# Nanobody variants against an Mrr domain protein

The target is a restriction endonuclease type IV Mrr domain-containing protein from Bacteroidota.

Target sequence: MPRPPENINAEISPREFELLVKDYLLNLGKELNTFTATHDIKIHRVDGEYQIDVFAEFEFLGASFKVLIECKRYKNKVKREVVQLLFDKLRATGSHKGLIFSTSGFQEGAITFAKEHGIALIRVIEGKYNYFTKSTNHPNFQPPPWADTPKYVGEYCNDKYIAYLQDGHLEPLKEFLFD

Starting nanobody, numbered sequentially along the chain: EVQLLESGGGLVQAGDSLRLSCAASGRTISTYKMGWFRQAPGKEREFVAAITRKGRFTYYADSVKGRFTISRDNAKNTVYLQMNSLKPEDTAIYYCAAAKGGAYSMRHSADVVDYWGQGTQVTVSS

A model of the two together, with the target as the first chain:
Amino acid sequence: MPRPPENINAEISPREFELLVKDYLLNLGKELNTFTATHDIKIHRVDGEYQIDVFAEFEFLGASFKVLIECKRYKNKVKREVVQLLFDKLRATGSHKGLIFSTSGFQEGAITFAKEHGIALIRVIEGKYNYFTKSTNHPNFQPPPWADTPKYVGEYCNDKYIAYLQDGHLEPLKEFLFD
Amino acid sequence: EVQLLESGGGLVQAGDSLRLSCAASGRTISTYKMGWFRQAPGKEREFVAAITRKGRFTYYADSVKGRFTISRDNAKNTVYLQMNSLKPEDTAIYYCAAAKGGAYSMRHSADVVDYWGQGTQVTVSS
Repeated sequence: MPRPPENINAEISPREFELLVKDYLLNLGKELNTFTATHDIKIHRVDGEYQIDVFAEFEFLGASFKVLIECKRYKNKVKREVVQLLFDKLRATGSHKGLIFSTSGFQEGAITFAKEHGIALIRVIEGKYNYFTKSTNHPNFQPPPWADTPKYVGEYCNDKYIAYLQDGHLEPLKEFLFD
Repeated sequence: EVQLLESGGGLVQAGDSLRLSCAASGRTISTYKMGWFRQAPGKEREFVAAITRKGRFTYYADSVKGRFTISRDNAKNTVYLQMNSLKPEDTAIYYCAAAKGGAYSMRHSADVVDYWGQGTQVTVSS
């Protein structure tokens, strides 16, 4: 079998990547009574401005949630320092959870830090190449030729679980956000 | 480091109930998703149930859904499995599991589990 490309960067611009991520979150918003997701905002605080790629806010079961989302269309794996910066933004803005979507994946130190600090790390790949991922839900699975393959999938790195971003399989996102 | 110790197993008749407990030590389990797996003789270890940190989501194997209930008491650092309407097919060693990854992922593979208990034997006679 031919090896997949290292990442999706040739297929998607930084802005297109951010909008793909926003659209994934909007699928969750269809299940909620109050939901906003805003692309490319600055949050103003007494100590300065914080730029956020996607900001989501919603209510679930009587609790209010603020979520910061960063989209990293890098050539190299995301380093620990990038995750630490998001954690600092969470504290500075009073936000509850953070997500980082990456086109190239995450270094081990980034994964270790995120595990302990309420940050989900998701690698985005083309759906036709998901069989090269080391996922707990399909380690040797190859879809039948006739099956619809979603264009993009997200691997939740801590969970080793592949989520269809455009398909509405929202269990990993819901569990992460609301537990 | 988390150490997990199961108790409450034993020999019962078909139709009986048992309650398994999993006591944790070394660290609080409040930041872990917890689960139960079982292994019958000659079979692979299989998923039984999982519960998230605060208990808002639970997941069950189809073979036990409606009969088994997972719960947790974070103040007591303990996880429970209530097993009702037991069948001979439920005979197995039951293992407690803890993971930092998703509880839903335990349904698909044991590889997400970070810590295992020693196991407790449940035997259901007809």

All structures and binding outcomes here are computed, and none has been tested experimentally.

## Variant 1

Q: How does the nanobody fare with G102->V/R107->S/D111->P, all in CDR3?

A: Predicted affinity falls sharply, and no reliable binding pose emerges. Only G102 had a steady contact, a backbone hydrogen bond to target D159. Branched valine or rigid proline may distort the loop, but the cause is unresolved. The starting nanobody remains the working design.

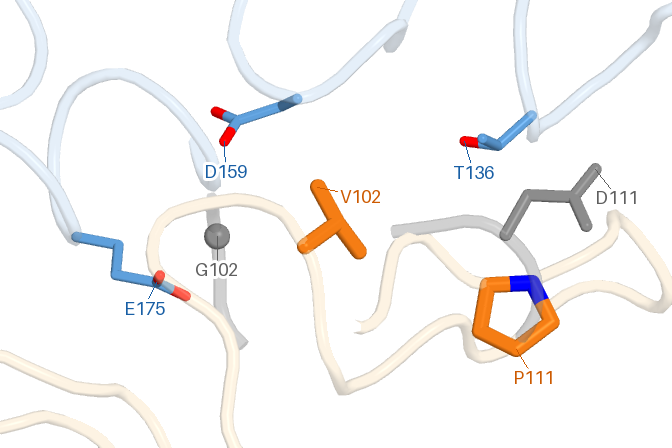
Edits G102->V/D111->P near target T136, D159 and E175, with old side chains gray, new ones orange and target residues blue. These views use one predicted model apiece and draw its polar contacts as dashes; only those that persist from model to model count as bonds in the text.

## Variant 2

Q: What follows from K54->N/G102->L, in CDR2 and CDR3?

A: Predicted affinity rises. L102 keeps the backbone bond to target D159 and adds packing against D159, P172, E175 and F176, plausibly filling space that glycine left empty. N54 retains its backbone bond to target D179, packs against it and hydrogen-bonds to the F178 backbone. Elsewhere, binder D111 and D114 gain salt bridges to target K160 and K115. Both edits enter the working design.

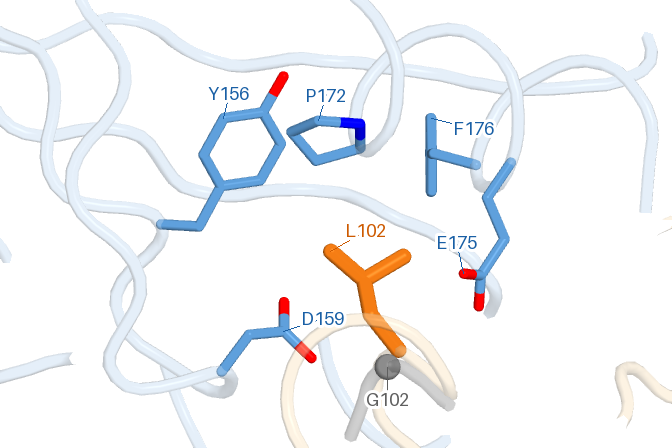
G102->L beside target D159, P172, E175 and F176.

## Variant 3

Q: What does K33->R/G101->A/S105->A do, across CDR1 and CDR3?

A: The set is computed to be favorable. K33 only grazed target E175 and D179, whereas R33, with its broad guanidinium group, forms salt bridges with both. A101 now packs against target D159, and A105 stays against it while giving up serine's hydrogen bond. The gains apparently outweigh that loss and the loss of the binder's D111 and D114 salt bridges. All three edits are kept.

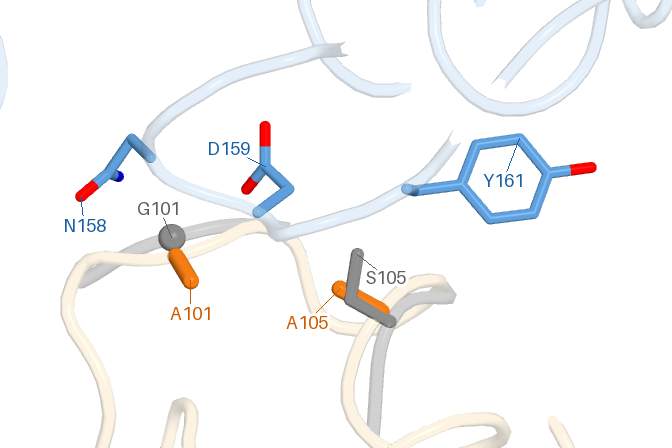
G101->A/S105->A near target N158, D159 and Y161.

## Variant 4

Q: How does T52->F/F57->Y/D111->Y compare with the working design?

A: It is computed to be strongly unfavorable, with no dependable pose. In CDR2, T52 sat against target E175 and D179, and F57 against K174, E175 and F178. A ring at binder position 52 may crowd the acidic pair, though the other edits could contribute. The working design stands.

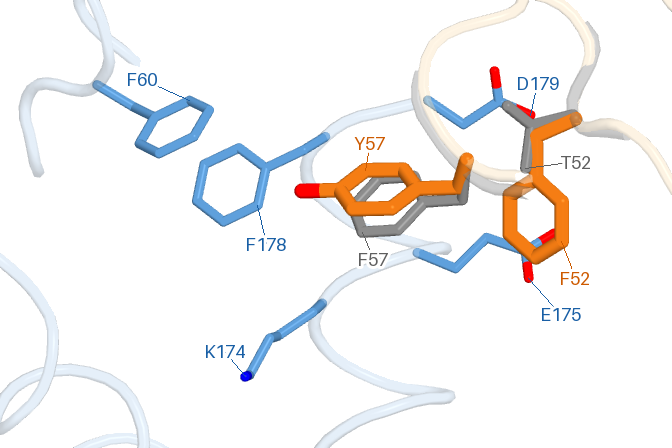
T52->F/F57->Y with target K174, E175, F178 and D179.

## Variant 5

Q: What happens with L102->V/Y104->F/D114->P in CDR3?

A: Predicted affinity falls steeply, and the complex cannot be modelled with confidence. Valine may not reach the patch around target P172 and F176 that leucine covered. F104 lacks the hydroxyl that bonded to target Y161, and proline restricts the loop's base. The effects cannot be separated, and none of the edits is kept.

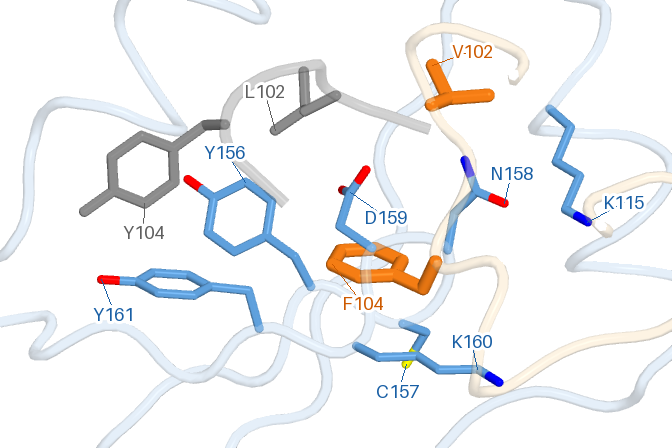
L102->V/Y104->F near target Y156, D159, K160 and Y161.

## Variant 6

Q: Where does K100->M/L102->N, also in CDR3, leave the design?

A: Predicted affinity falls. Uncharged M100 loses lysine's salt bridge to target E116. N102 gains a hydrogen bond to target D159 but no longer packs against P172 or F176, and binder R33 loses its bridge to E175. The new polar contact seems too little to repay these losses, so the working design stays.

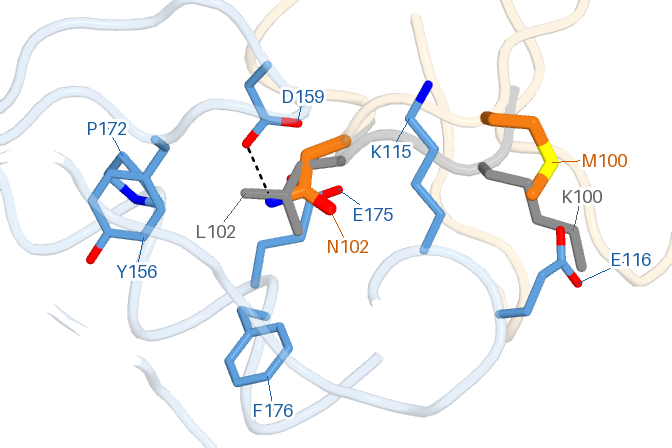
K100->M/L102->N with target E116, D159, P172 and F176.

## Variant 7

Q: What is the effect of R53->P/Y104->F?

A: The pair is computed to be highly unfavorable, yielding no trustworthy pose. In CDR2, R53 held target D179 through a salt bridge and backbone hydrogen bonds, despite the like charge of target K97 nearby. Proline has neither a charge nor a backbone NH, making it the likelier cause, although it is not tested alone. Both edits are dropped.

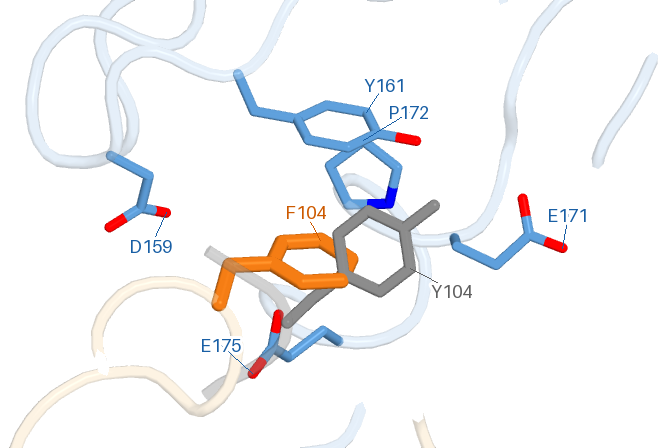
Y104->F beside target Y161, E171, P172 and E175.

## Variant 8

Q: What comes of R33->Y/T52->F/F57->L?

A: A large fall in predicted affinity follows, and the binding pose is uncertain. Tyrosine cannot replace R33's salt bridges to target E175 and D179, F52 adds bulk beside those acids, and L57 removes the ring that lay against target F178. Any of these could matter. The working design is unchanged.

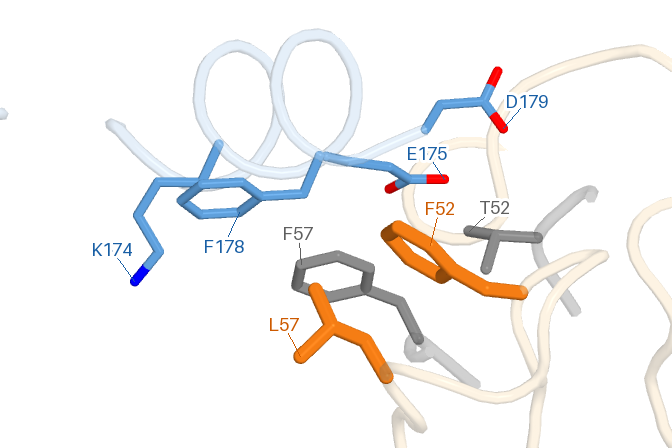
T52->F/F57->L near target K174, E175, F178 and D179.

## Variant 9

Q: How does the design respond to R53->Y/F57->M/A101->S?

A: Predicted affinity falls a long way, with no convincing pose. Y53 gives up the charge that paired with target D179, M57 trades a flat ring for a flexible chain, and S101 puts a hydroxyl where alanine packed against target D159. No single cause can be assigned, and the variant is set aside.

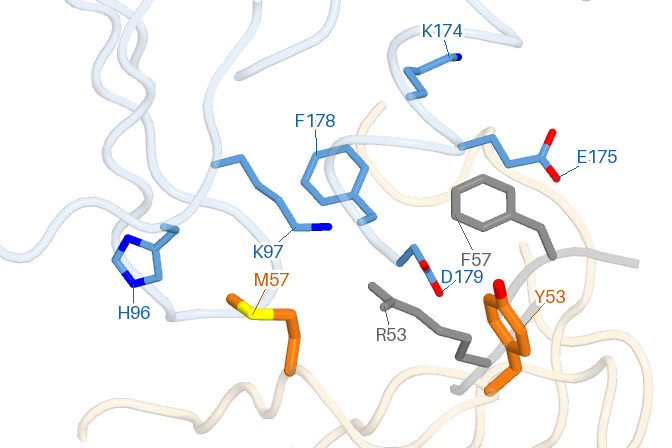
R53->Y/F57->M with target K97, E175, F178 and D179.

## Variant 10

Q: What about F57->I/A101->S?

A: This pair is computed to be very unfavorable and gives no settled pose, even with binder R53 intact. Branched isoleucine may cover target K174, E175 and F178 less well than a ring, but S101 could also be responsible. Neither edit is kept.

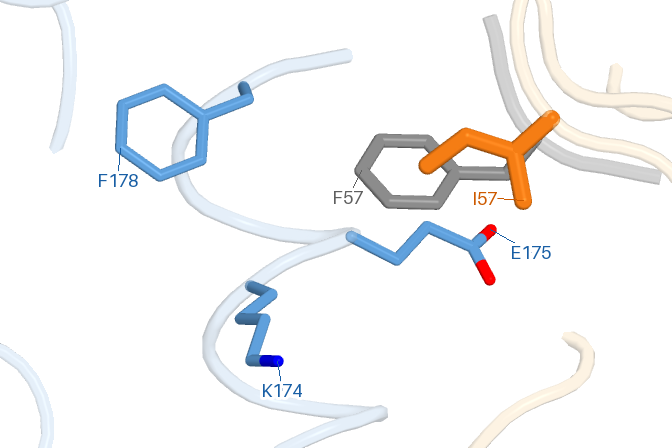
F57->I beside target K174, E175 and F178.

## Variant 11

Q: What results from N54->Y/F57->W/Y59->K, all in CDR2?

A: Predicted affinity falls heavily, and the nanobody cannot be placed reliably. Larger rings at binder positions 54 and 57 may not fit around target F178 and D179. K59 offers a complementary charge to target E175 but removes the tyrosine that hydrogen-bonded to it and packed against it. The working design carries on.

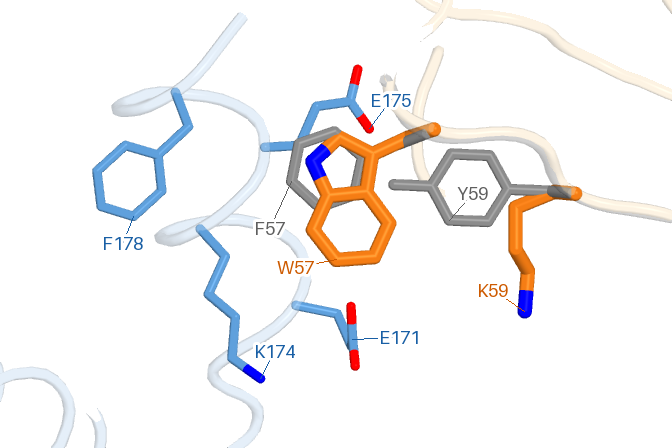
F57->W/Y59->K near target E171, K174, E175 and F178.

## Variant 12

Q: How does Y104->A/A105->N/V112->Q in CDR3 turn out?

A: It is computed to be severely unfavorable, with no credible pose. A104 strips away the ring that lay against target Y161, E171 and P172. Larger polar side chains also replace A105 and V112, both of which packed against target D159. Lost packing is a reasonable inference, and the edits are discarded.

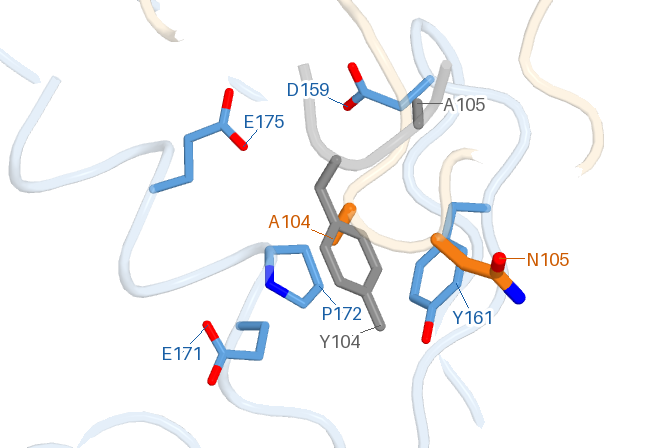
Y104->A/A105->N with target D159, Y161, E171 and P172.

## Variant 13

Q: What does T52->S/Y104->F/S109->N bring?

A: Predicted affinity rises. S52 keeps threonine's packing against target E175 and D179 and adds a hydrogen bond to D179. F104 loses the hydrogen bond to target Y161 but preserves the ring's packing and the backbone bond to E175, while N109 only brushes target K160. The hydroxyl at binder position 104 thus seems dispensable, which points to the accompanying edits in variants 5 and 7. This becomes the working design.

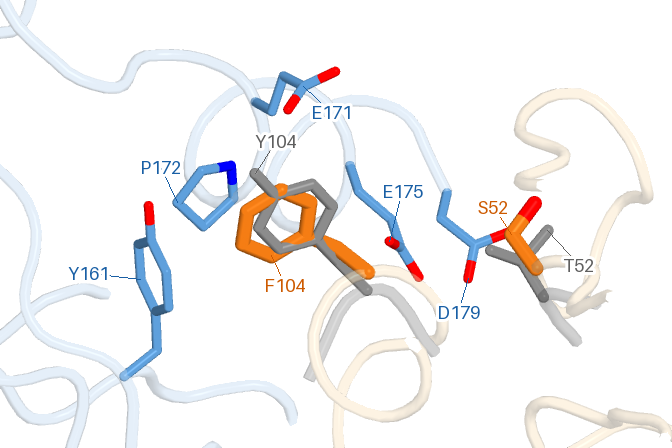
T52->S/Y104->F with target Y161, P172, E175 and D179.

## Variant 14

Q: What happens when N54->K/F104->Y/N109->S restores three starting residues?

A: The combination is computed to be unfavorable. Y104 regains its hydrogen bond to target Y161, but K54 loses asparagine's bonds to D179 and the F178 backbone, keeping the one from its own backbone. Binder R33 and R53 also lose contacts with D179, while R56 and F57 gain some. A disturbed network around that aspartate may explain the result. The working design is retained.

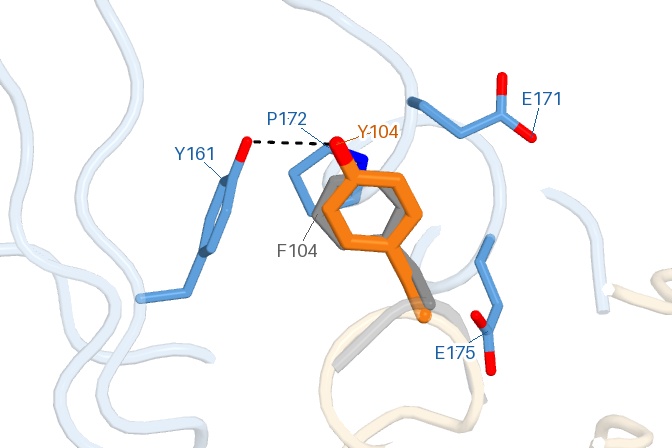
F104->Y beside target Y161, E171, P172 and E175.

## Variant 15

Q: How does F57->Y/A103->L fare?

A: Predicted affinity falls substantially. Y57 still touches target E175 but loses K174 and F178. L103 keeps the backbone bond to E175 and adds packing there, yet binder Y59 loses its hydrogen bond to E175, and N54 loses one to D179. The added bulk may push CDR2 out of position. Neither edit is adopted.

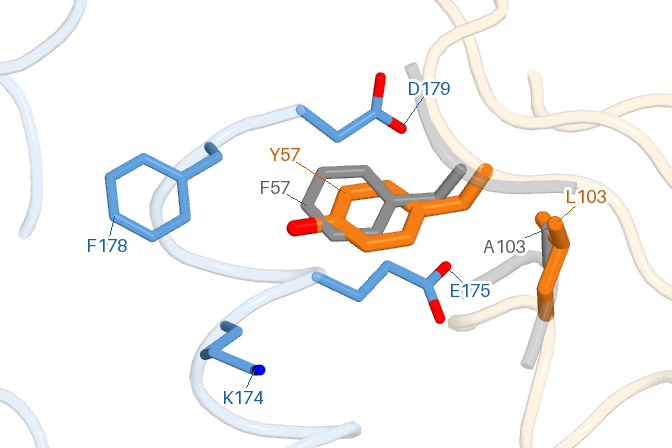
F57->Y/A103->L near target K174, E175, F178 and D179.

## Variant 16

Q: What is the outcome of S52->E/K100->W/F104->L?

A: The set is computed to be markedly unfavorable, leaving no reliable pose. E52 would put a negative charge beside target E175 and D179, W100 cannot form the salt bridge to E116, and L104 removes the ring against Y161 and P172. Each is a plausible cause, and the working design stays.

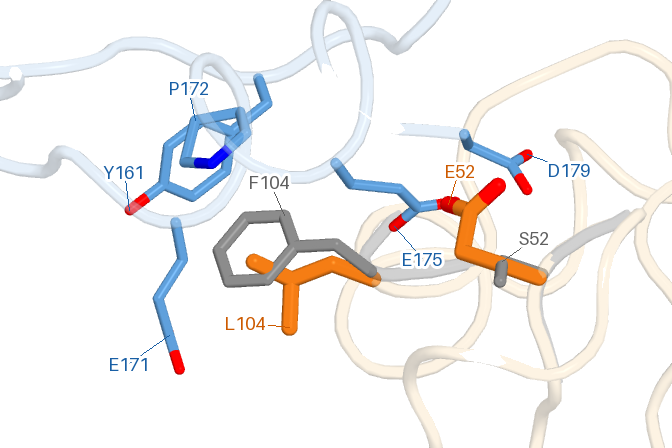
S52->E/F104->L with target Y161, P172, E175 and D179.

## The resulting design and what the target favors

Variant 13 is the best overall, carrying K33->R/T52->S/K54->N/G101->A/G102->L/Y104->F/S105->A/S109->N. Its modelled interface is confident, and its predicted affinity is far above that of the starting nanobody.

Final sequence: EVQLLESGGGLVQAGDSLRLSCAASGRTISTYRMGWFRQAPGKEREFVAAISRNGRFTYYADSVKGRFTISRDNAKNTVYLQMNSLKPEDTAIYYCAAAKALAFAMRHNADVVDYWGQGTQVTVSS

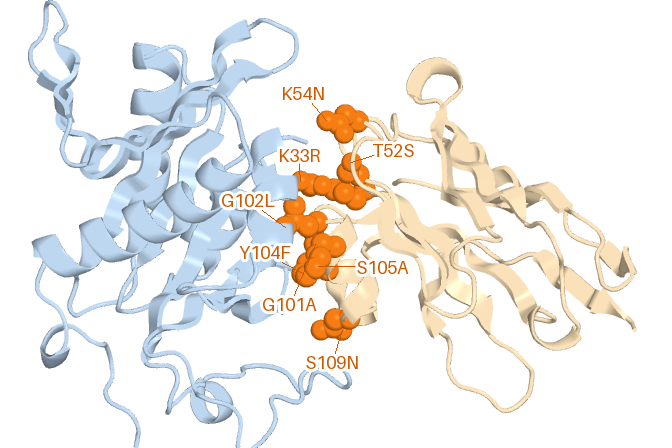
The whole final complex, with the target pale blue, the binder pale orange and side chains that differ from the start as orange spheres.

The predictions favor surrounding target E175 and D179, at the end of the chain, with positive charges and hydrogen-bond donors: binder R33, R53, S52, N54 and Y59. Binder K100 and R107 add salt bridges to target E116 and E171.

Nonpolar packing complements these contacts. The models favor leucine at binder position 102 against target P172 and F176, an aromatic ring at 104 against Y161, and alanines at 101 and 105 against D159. Phenylalanine at 57 covers target K174 and F178, and every variant replacing it has much lower predicted affinity.

The predictions argue against bulk or negative charge at binder position 52, bulk at 103, valine or asparagine at 102, prolines in the binding loops, and removing the positive charges that face the target's acids. Because every variant combines edits, these preferences for individual positions remain inferences.